Student: The site on this DUF4258 domain-containing protein mixes greasy side chains with charged ones. How does an antibody cover the first kind while giving the second suitable partners?

The target sequence is: MDFVYSKHALIQIELRNLPVSAVEDVLRNPDRIINDVADVLVYQKVVIEAGKSYLYRVFVNASKTPGMVITAYRTSKTDKYENKI

The starting Fv is: VH: DVQLQESGPSLVKPSQTLSLTCSVTGDSISNHFWSWIRKFPGNRLEYMGFVGNGDKTQYNPSLKSRISITRDTSKNQYYLDLNSVTTEDTATYYCANANLEYWGQGTLVTVSA VL: DIVLTQSPATLSVTPGNSVSLSCRASQSVLDFLHWYQQKSHESPRLLIKYADDLESGIPSRFSGSGSGTDFTLSINSVETEDFGMYFCQQSYGEPWTFGGGTKLEIK

Backbone model:
């Protein structure tokens, strides 16, 4: 599955110290995909980094083909979004 | 531990350039993004901009024609230059890391004739 | 610019009681809303990142909630060391912006 990155997303990923390889792994092998609003999908995966668990959340504008990554972050609140069905 | 420390003049005359230095210890400034923020009298905070890897910059549009943020990785320092200051630029200036987790102690700069 | 409106401007509380501080964004910032405390003569201190992720070293009596446009900082059983200014900050839209602050003071 192919994705493109906006210029803004690349800057924010680097600024937040997110390895691009980790973001790409989330996009290829997500644990969950959530519809946030309209055409925005959230690709999520729990990733272990140095013995600590993080939930990566990658925001994709799915109205584009290929989908466009618009931003991303990670959080230690790994179970926050499990109840959003 | 990463520590940031602002330095520079505390008094600047109108129309001059305000120049500040942020000295970073405990990590290299290479491969990271670094911010300037200011707090006006009356508790209003303003994000001014950043400099990062590859000397990428982004500035608050309200300051775009007057602001420059640069770095010197050999000195582990980054800098703020704000041109053509007025009394409205009187504020406490902070340096901080990209995610605004670590802040310097702040330095008050007064712009006065 | 995305405007962050904090309310109330001042909140007076007796230590031991709980409070909630509001931050409302003029447009959605998704989860990209952060909370800071600033005491007199100190630098801002990050409390909560990404709406609800407690920063390491911050007491568990602090918590955050919300997404999109409406966000809340809650302090269970306020302690005397908690008095000061509280700011929200968004990192979704450019430029990044701060709210006007809420002063938490002793009643």
């Amino acid at each position: 599955m192919d994705f493109v990155y906006s210029k803004h997303a690349l800057i924010q990923i680097e600024l937040r110290n997110l390895p691009v390889s980790a973001v790409e792994d989330v996009l290829r092998n997500p644990d969950r995909i959530i519809n946030d609003v309209a055409d925005v999908l959230v690709y999520q995966k729990v990733v272990i980094e140095a013995g600590k668990s993080y939930l990566y959340r990658v925001f994709v504008n799915a109205s584009k083909t290929p989908g466009m990554v618009i931003t991303a972050y990670r959080t230690s609140k790994t179970d926050k979004y499990e109840n959003k069905i | 531990d990463v520590q940031l420390q602002e330095s520079g003049p505390s008094l600047v005359k109108p129309s001059q350039t305000l120049s500040l230095t942020c000295s970073v210890t405990g990590d290299s400034i290479s491969n990271h993004f670094w911010s300037w923020i200011r707090k006006f009298p009356g508790n209003r905070l303003e994000y001014m901009g950043f400099v990062g890897n590859g000397d990428k910059t982004q500035y608050n549009p309200s300051l775009k024609s007057r602001i420059s943020i640069t770095r010197d990785t050999s000195k582990n320092q980054y800098y703020l230059d704000l041109n053509s200051v007025t009394t409205e630029d009187t504020a406490t200036y902070y340096c901080a890391n990209a995610n605004l987790e670590y802040w310097g102690q702040g330095t008050l700069v007064t712009v006065s004739a | 610019d995305i405007v962050l409106t904090q309310s109330p401007a001042t909140l007076s509380v007796t230590p031991g009681n709980s409070v909630s501080l509001s931050c409302r964004a003029s447009q959605s910032v998704l989860d990209f809303l952060h909370w800071y405390q600033q005491k007199s003569h100190e630098s801002p201190r990050l409390l909560i990142k990404y709406a609800d992720d407690l920063e390491s070293g911050i007491p568990s009596r602090f918590s955050g909630s919300g997404s999109g446009t409406d966000f809340t900082l809650s302090i269970n059983s306020v302690e005397t060391e908690d008095f000061g200014m509280y700011f929200c900050q968004q990192s979704y839209g450019e430029p990044w912006t701060f709210g006007g602050g809420t002063k938490l003071e002793i009643k």

Tutor: It begins with aromatic rings against the target's helical L15 and its strand residues F59 and Y73, plus salt bridges to E14, R57 and K80. The structures and effects we discuss all come from computer modelling, not measurement. Numbering is sequential along each chain; antibody residues carry VH or VL, and unlabelled residues are the target's.

Student: Is predicted binding preserved, improved, or reduced following VH F33G with VL L30W and F32L?

Tutor: Greatly reduced, so we keep the starting design. VH F33 lies against E14 and L15, VL L30 against F59, and VL F32 across R16, F59, T71 and Y73. The mutant has no reliable placement on the target. Losing two rings and enlarging a leucine plausibly spoils the fit, but the blame cannot be divided.

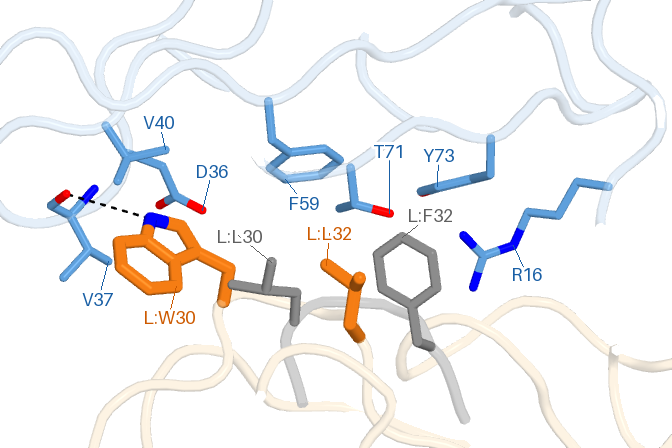
VL F32L and L30W near target R16, F59, T71 and Y73, with old side chains gray, new ones orange and target residues blue. These views use one predicted model apiece and draw its polar contacts as dashes; the description keeps to bonds found in a majority of the models.

Student: Suppose VH T57K were present. Would the model make this a poorer binder?

Tutor: No, a better one, and it becomes the working design. Neither threonine nor lysine at this CDR-H2 position touches the target consistently, so the contacts do not explain the gain.

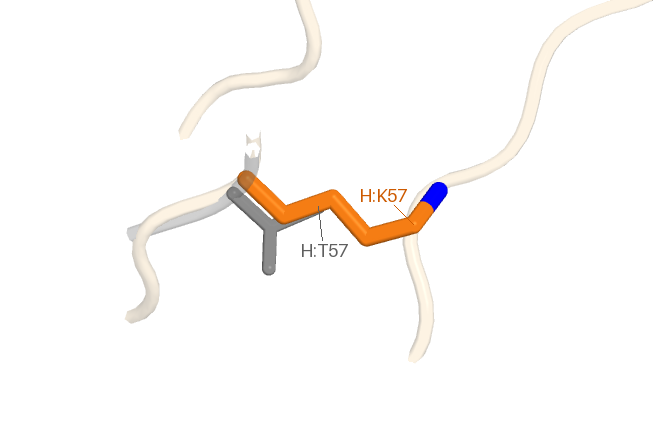
VH T57K, with no target residue close enough to be drawn.

Student: Is predicted binding worse or better with VL E94D?

Tutor: Neither; it is about the same, and we keep glutamate. In CDR-L3, the glutamate rests against H8 and hydrogen-bonds to it. The shorter aspartate retains only the hydrogen bond, suggesting that the extra packing matters little.

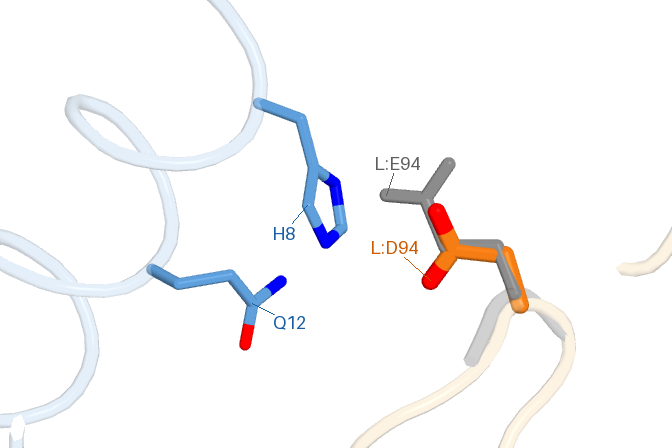
VL E94D beside target H8 and Q12.

Student: If VL Y50W, D52W and E94H went in, would the modelled complex be more or less stable?

Tutor: Much less stable, and the working design stands. VL Y50 contacts R16 and Y73, VL D52 forms a salt bridge with K80, and VL E94 bonds to H8. After the mutations, the model cannot settle on a binding arrangement. Two bulky rings in CDR-L2 and the removal of two acids are all possible causes.

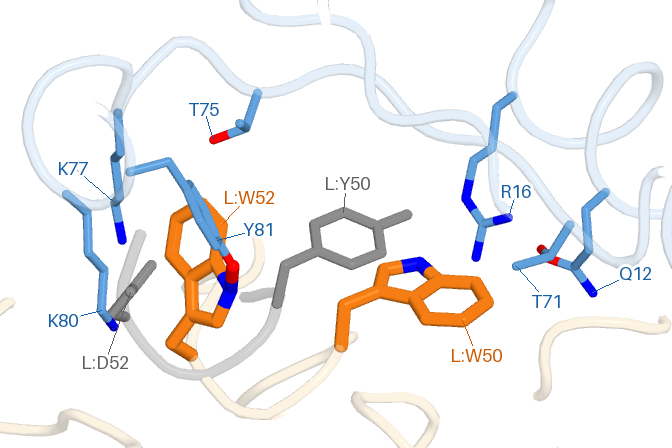
VL Y50W and D52W near target R16, T75, K77 and K80.

Student: True or false: VH F50M with VL D31G and D53R strengthens predicted binding.

Tutor: False; it gets far weaker, and we drop all three. VH F50 covers I11 and L15, VL D31 pairs with R57 and bonds to Y73, and VL D53 bonds to T75 and S76. No trustworthy complex emerges. Glycine cannot make a salt bridge, and arginine brings positive charge near K77, though neither mutation is isolated here.

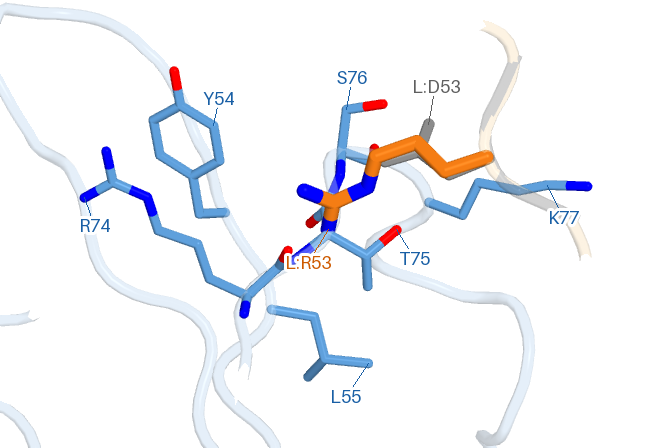
VL D53R laid onto the earlier design's pose, near target R74, T75, S76 and K77.

Student: Does VH F33K alone preserve, improve, or reduce predicted binding?

Tutor: It reduces it sharply and is not kept. The CDR-H1 ring sits against E14 and L15, whereas the lysine version has no dependable position. Lysine could in principle pair with E14, but it probably cannot replace a broad nonpolar face against the helix.

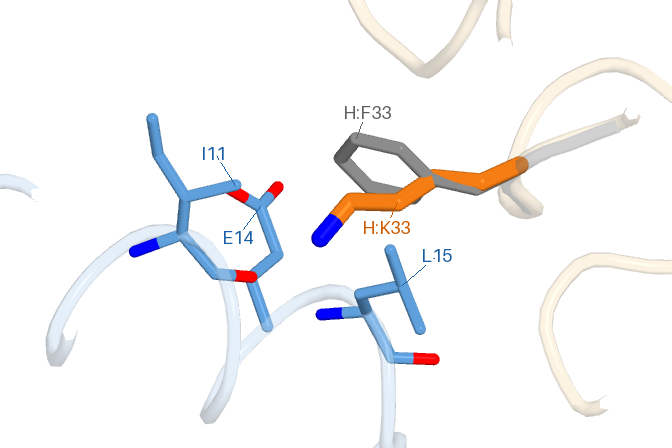
VH F33K laid onto the earlier design's pose, beside target I11, E14 and L15.

Student: Suppose we had VH F50Y. Would we expect a poorer binder?

Tutor: No, a far better one, which becomes the working design. Tyrosine in CDR-H2 covers I11 and L15 just as phenylalanine does. Elsewhere, VH N99 gains a hydrogen bond to the L15 backbone, while VL E94 loses its bond to H8. The added hydroxyl has no evident partner, so the benefit may come from a subtle reseating of the helix.

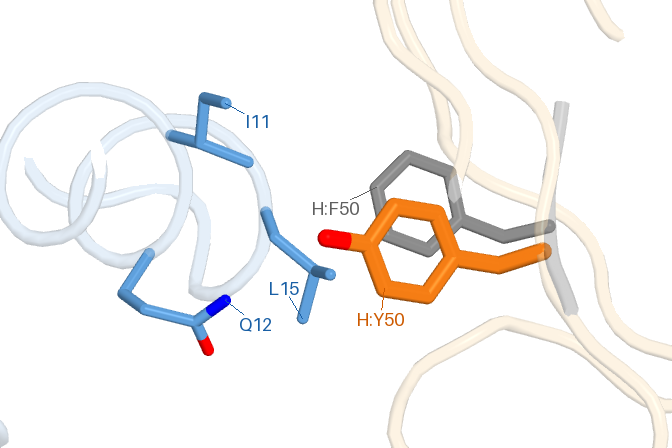
VH F50Y beside target I11, Q12 and L15.

Student: With that tyrosine in place, is predicted binding worse or better with VH F33K?

Tutor: Far worse again, so phenylalanine stays. Its ring now touches I11 as well as E14 and L15, and lysine again leaves the placement uncertain. The improved background does not seem to relieve the need for a hydrophobic side chain here.

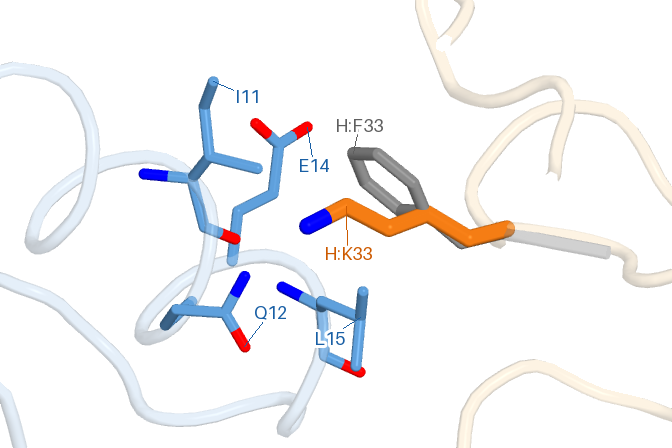
VH F33K laid onto the earlier design's pose, near target I11, Q12, E14 and L15.

Student: If VL F32S went in, would the computed complex be more or less stable?

Tutor: Far less stable, and we discard it. This CDR-L1 ring spans R16 on the helix and F59, T71, A72 and Y73 on the strands. With serine, the model finds no convincing fit. A small polar side chain presumably leaves too much of that surface uncovered.

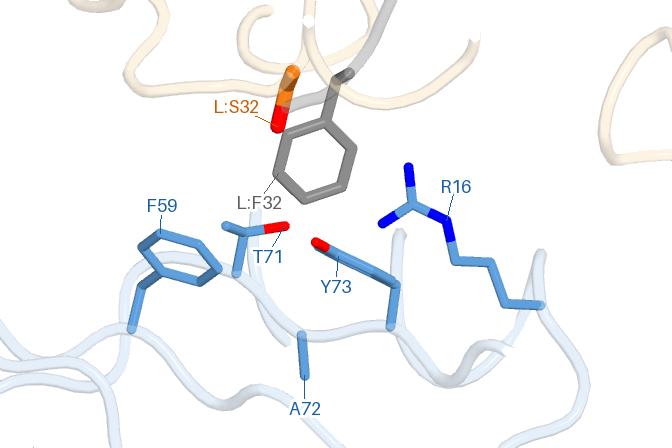
VL F32S facing target R16, F59, T71, A72 and Y73.

Student: True or false: VL D53W strengthens binding in the model.

Tutor: False; it weakens greatly, and the working design is unchanged. The CDR-L2 aspartate accepts hydrogen bonds from T75 and S76, including the S76 backbone. Tryptophan yields no reliable complex. It cannot accept those bonds and may be too bulky for the spot.

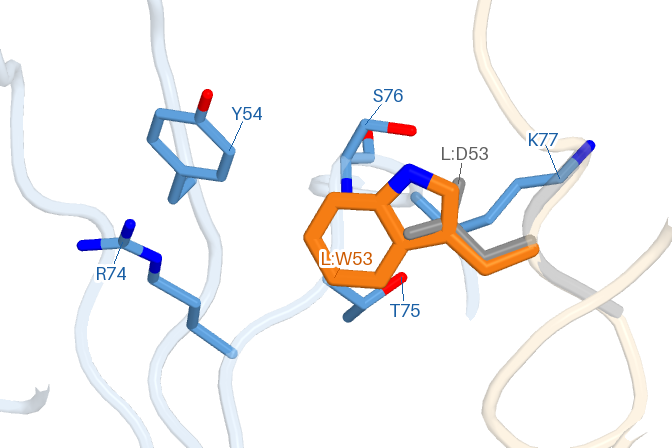
VL D53W laid onto the earlier design's pose, beside target T75, S76 and K77.

Student: Is expected binding preserved, improved, or reduced following VL L30S?

Tutor: Strongly reduced, so leucine stays. Serine exchanges the packing on F59 for a hydrogen bond to D36. Bonds also appear from VL D31 to Y81, VL Y50 to R16 and VL E94 to H8. However, VH N99 and VL D53 lose their bonds to the target backbone, and VL F32 leaves A72. The new polar contacts apparently do not repay those losses.

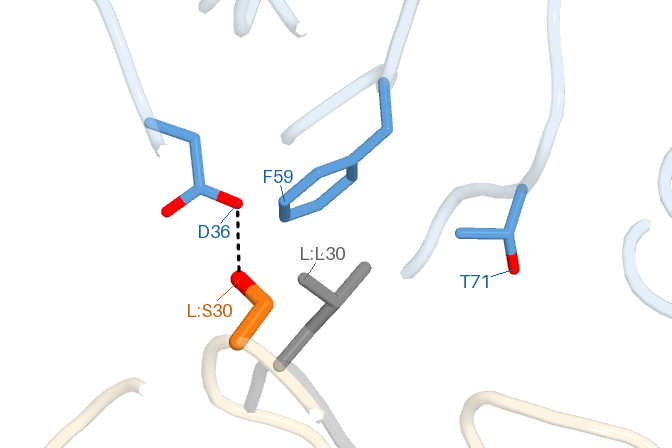
VL L30S near target D36, F59 and T71.

Student: Suppose VH N99F were present. Would the predicted binding be poorer?

Tutor: Yes, much poorer, and it is not adopted. The CDR-H3 asparagine bonds to the L15 backbone, while phenylalanine only leans on L15 and R16. VL D31 and VL Y50 gain bonds to Y81 and R16, but VL D53 loses the S76 backbone. The ring probably deprives a backbone group of its polar partner.

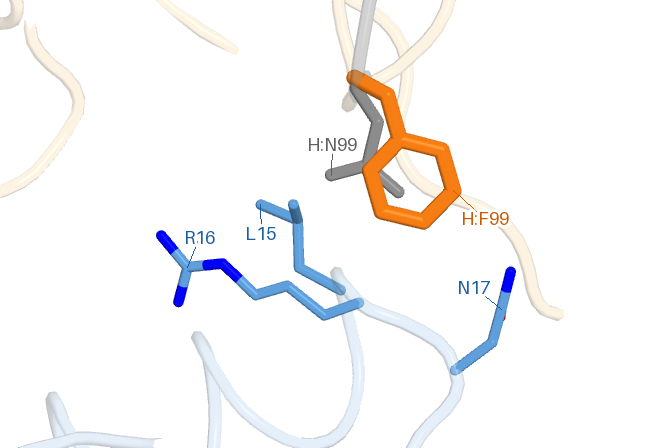
VH N99F beside target L15, R16 and N17.

Student: Does the model rate binding worse or better with VH K56R, VH N99H and VL Y50Q?

Tutor: Far worse, and none is kept. Arginine preserves the E14 salt bridge, and histidine keeps the L15 backbone bond while adding packing. Glutamine, though, loses the tyrosine's contact with Y73. VL D31 also loses its bonds to R57 and Y73, and VH A98 leaves L15, although VL D52 now touches K77. A loosened hold around Y73 is a plausible cause, but no single mutation can be blamed.

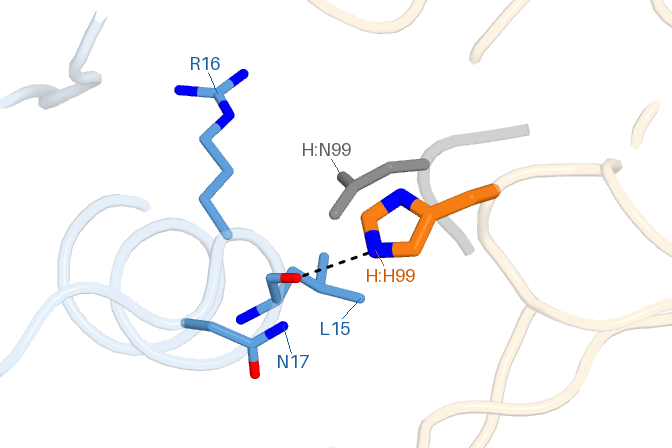
VH N99H beside target L15, R16 and N17.

Student: If VH F33L, VL D31E and VL D53L went in, would the predicted complex be more or less stable?

Tutor: Much less stable, so the working design stands. The original residues cover the helix, engage R57 and Y73, and bond to T75 and S76, respectively. The mutant's placement is unresolved. The leucines remove a ring and a hydrogen-bond acceptor, so we cannot tell whether the longer acid alone would be tolerated.

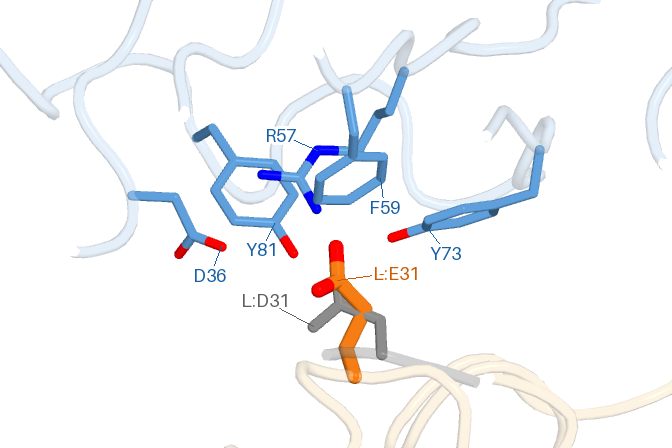
VL D31E laid onto the earlier design's pose, near target R57, Y73 and Y81.

Student: True or false: VL D53E, S91D and W96F together strengthen predicted binding.

Tutor: True, it improves, and all three are kept. VL E53 retains the bonds to T75 and S76 and extends its packing to S76 and K77. VL D91 keeps its backbone bond to R16 and adds a salt bridge with it. VL F96 touches Q12 as well as L15, and VL E94 gains a bond to Q12. Better charge pairing and fit may both help, but the credit belongs to the set.

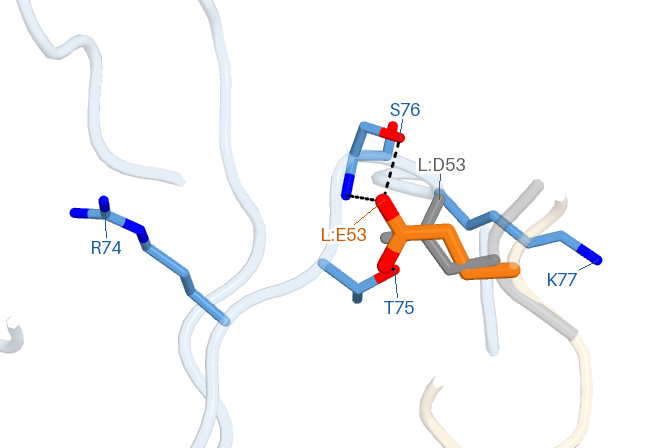
VL D53E beside target R74, T75, S76 and K77.

Student: Which design is best overall?

Tutor: This one, combining VH F50Y and T57K with VL D53E, S91D and W96F. It is predicted to bind far better than the start, with a confidently modelled interface.

Its sequence is: VH: DVQLQESGPSLVKPSQTLSLTCSVTGDSISNHFWSWIRKFPGNRLEYMGYVGNGDKKQYNPSLKSRISITRDTSKNQYYLDLNSVTTEDTATYYCANANLEYWGQGTLVTVSA VL: DIVLTQSPATLSVTPGNSVSLSCRASQSVLDFLHWYQQKSHESPRLLIKYADELESGIPSRFSGSGSGTDFTLSINSVETEDFGMYFCQQDYGEPFTFGGGTKLEIK

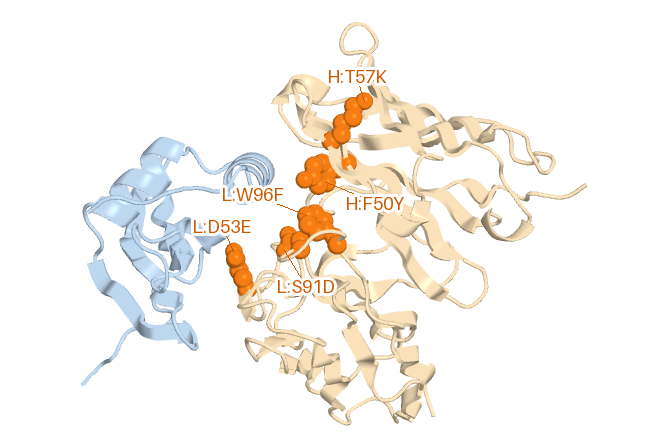
The whole final complex, with the target pale blue, the binder pale orange and side chains that differ from the start as orange spheres.

Student: So what does this target want from a binder?

Tutor: The predictions favor two well-covered hydrophobic patches. VH F33 and VH Y50 cover I11 and L15, with VL F96 also against L15. VL L30, VL F32 and VL Y50 cover the strand surface around F59 and Y73.

Around these, they favor matched polar groups: VH N99 for the L15 backbone, an acid at VL 53 for T75 and S76, and VH K56 opposite E14. The acids VL D31, VL D52 and VL D91 meet R57, K80 and R16, though their separate contributions are untested. VL 94 tolerates either acid, and VH K57 helps for reasons the contacts leave open.

They disfavor lysine at VH 33, serine at VL 30 or VL 32, and large hydrophobic rings at VH 99 or VL 53, where the target's backbone appears to need a hydrogen-bonding partner.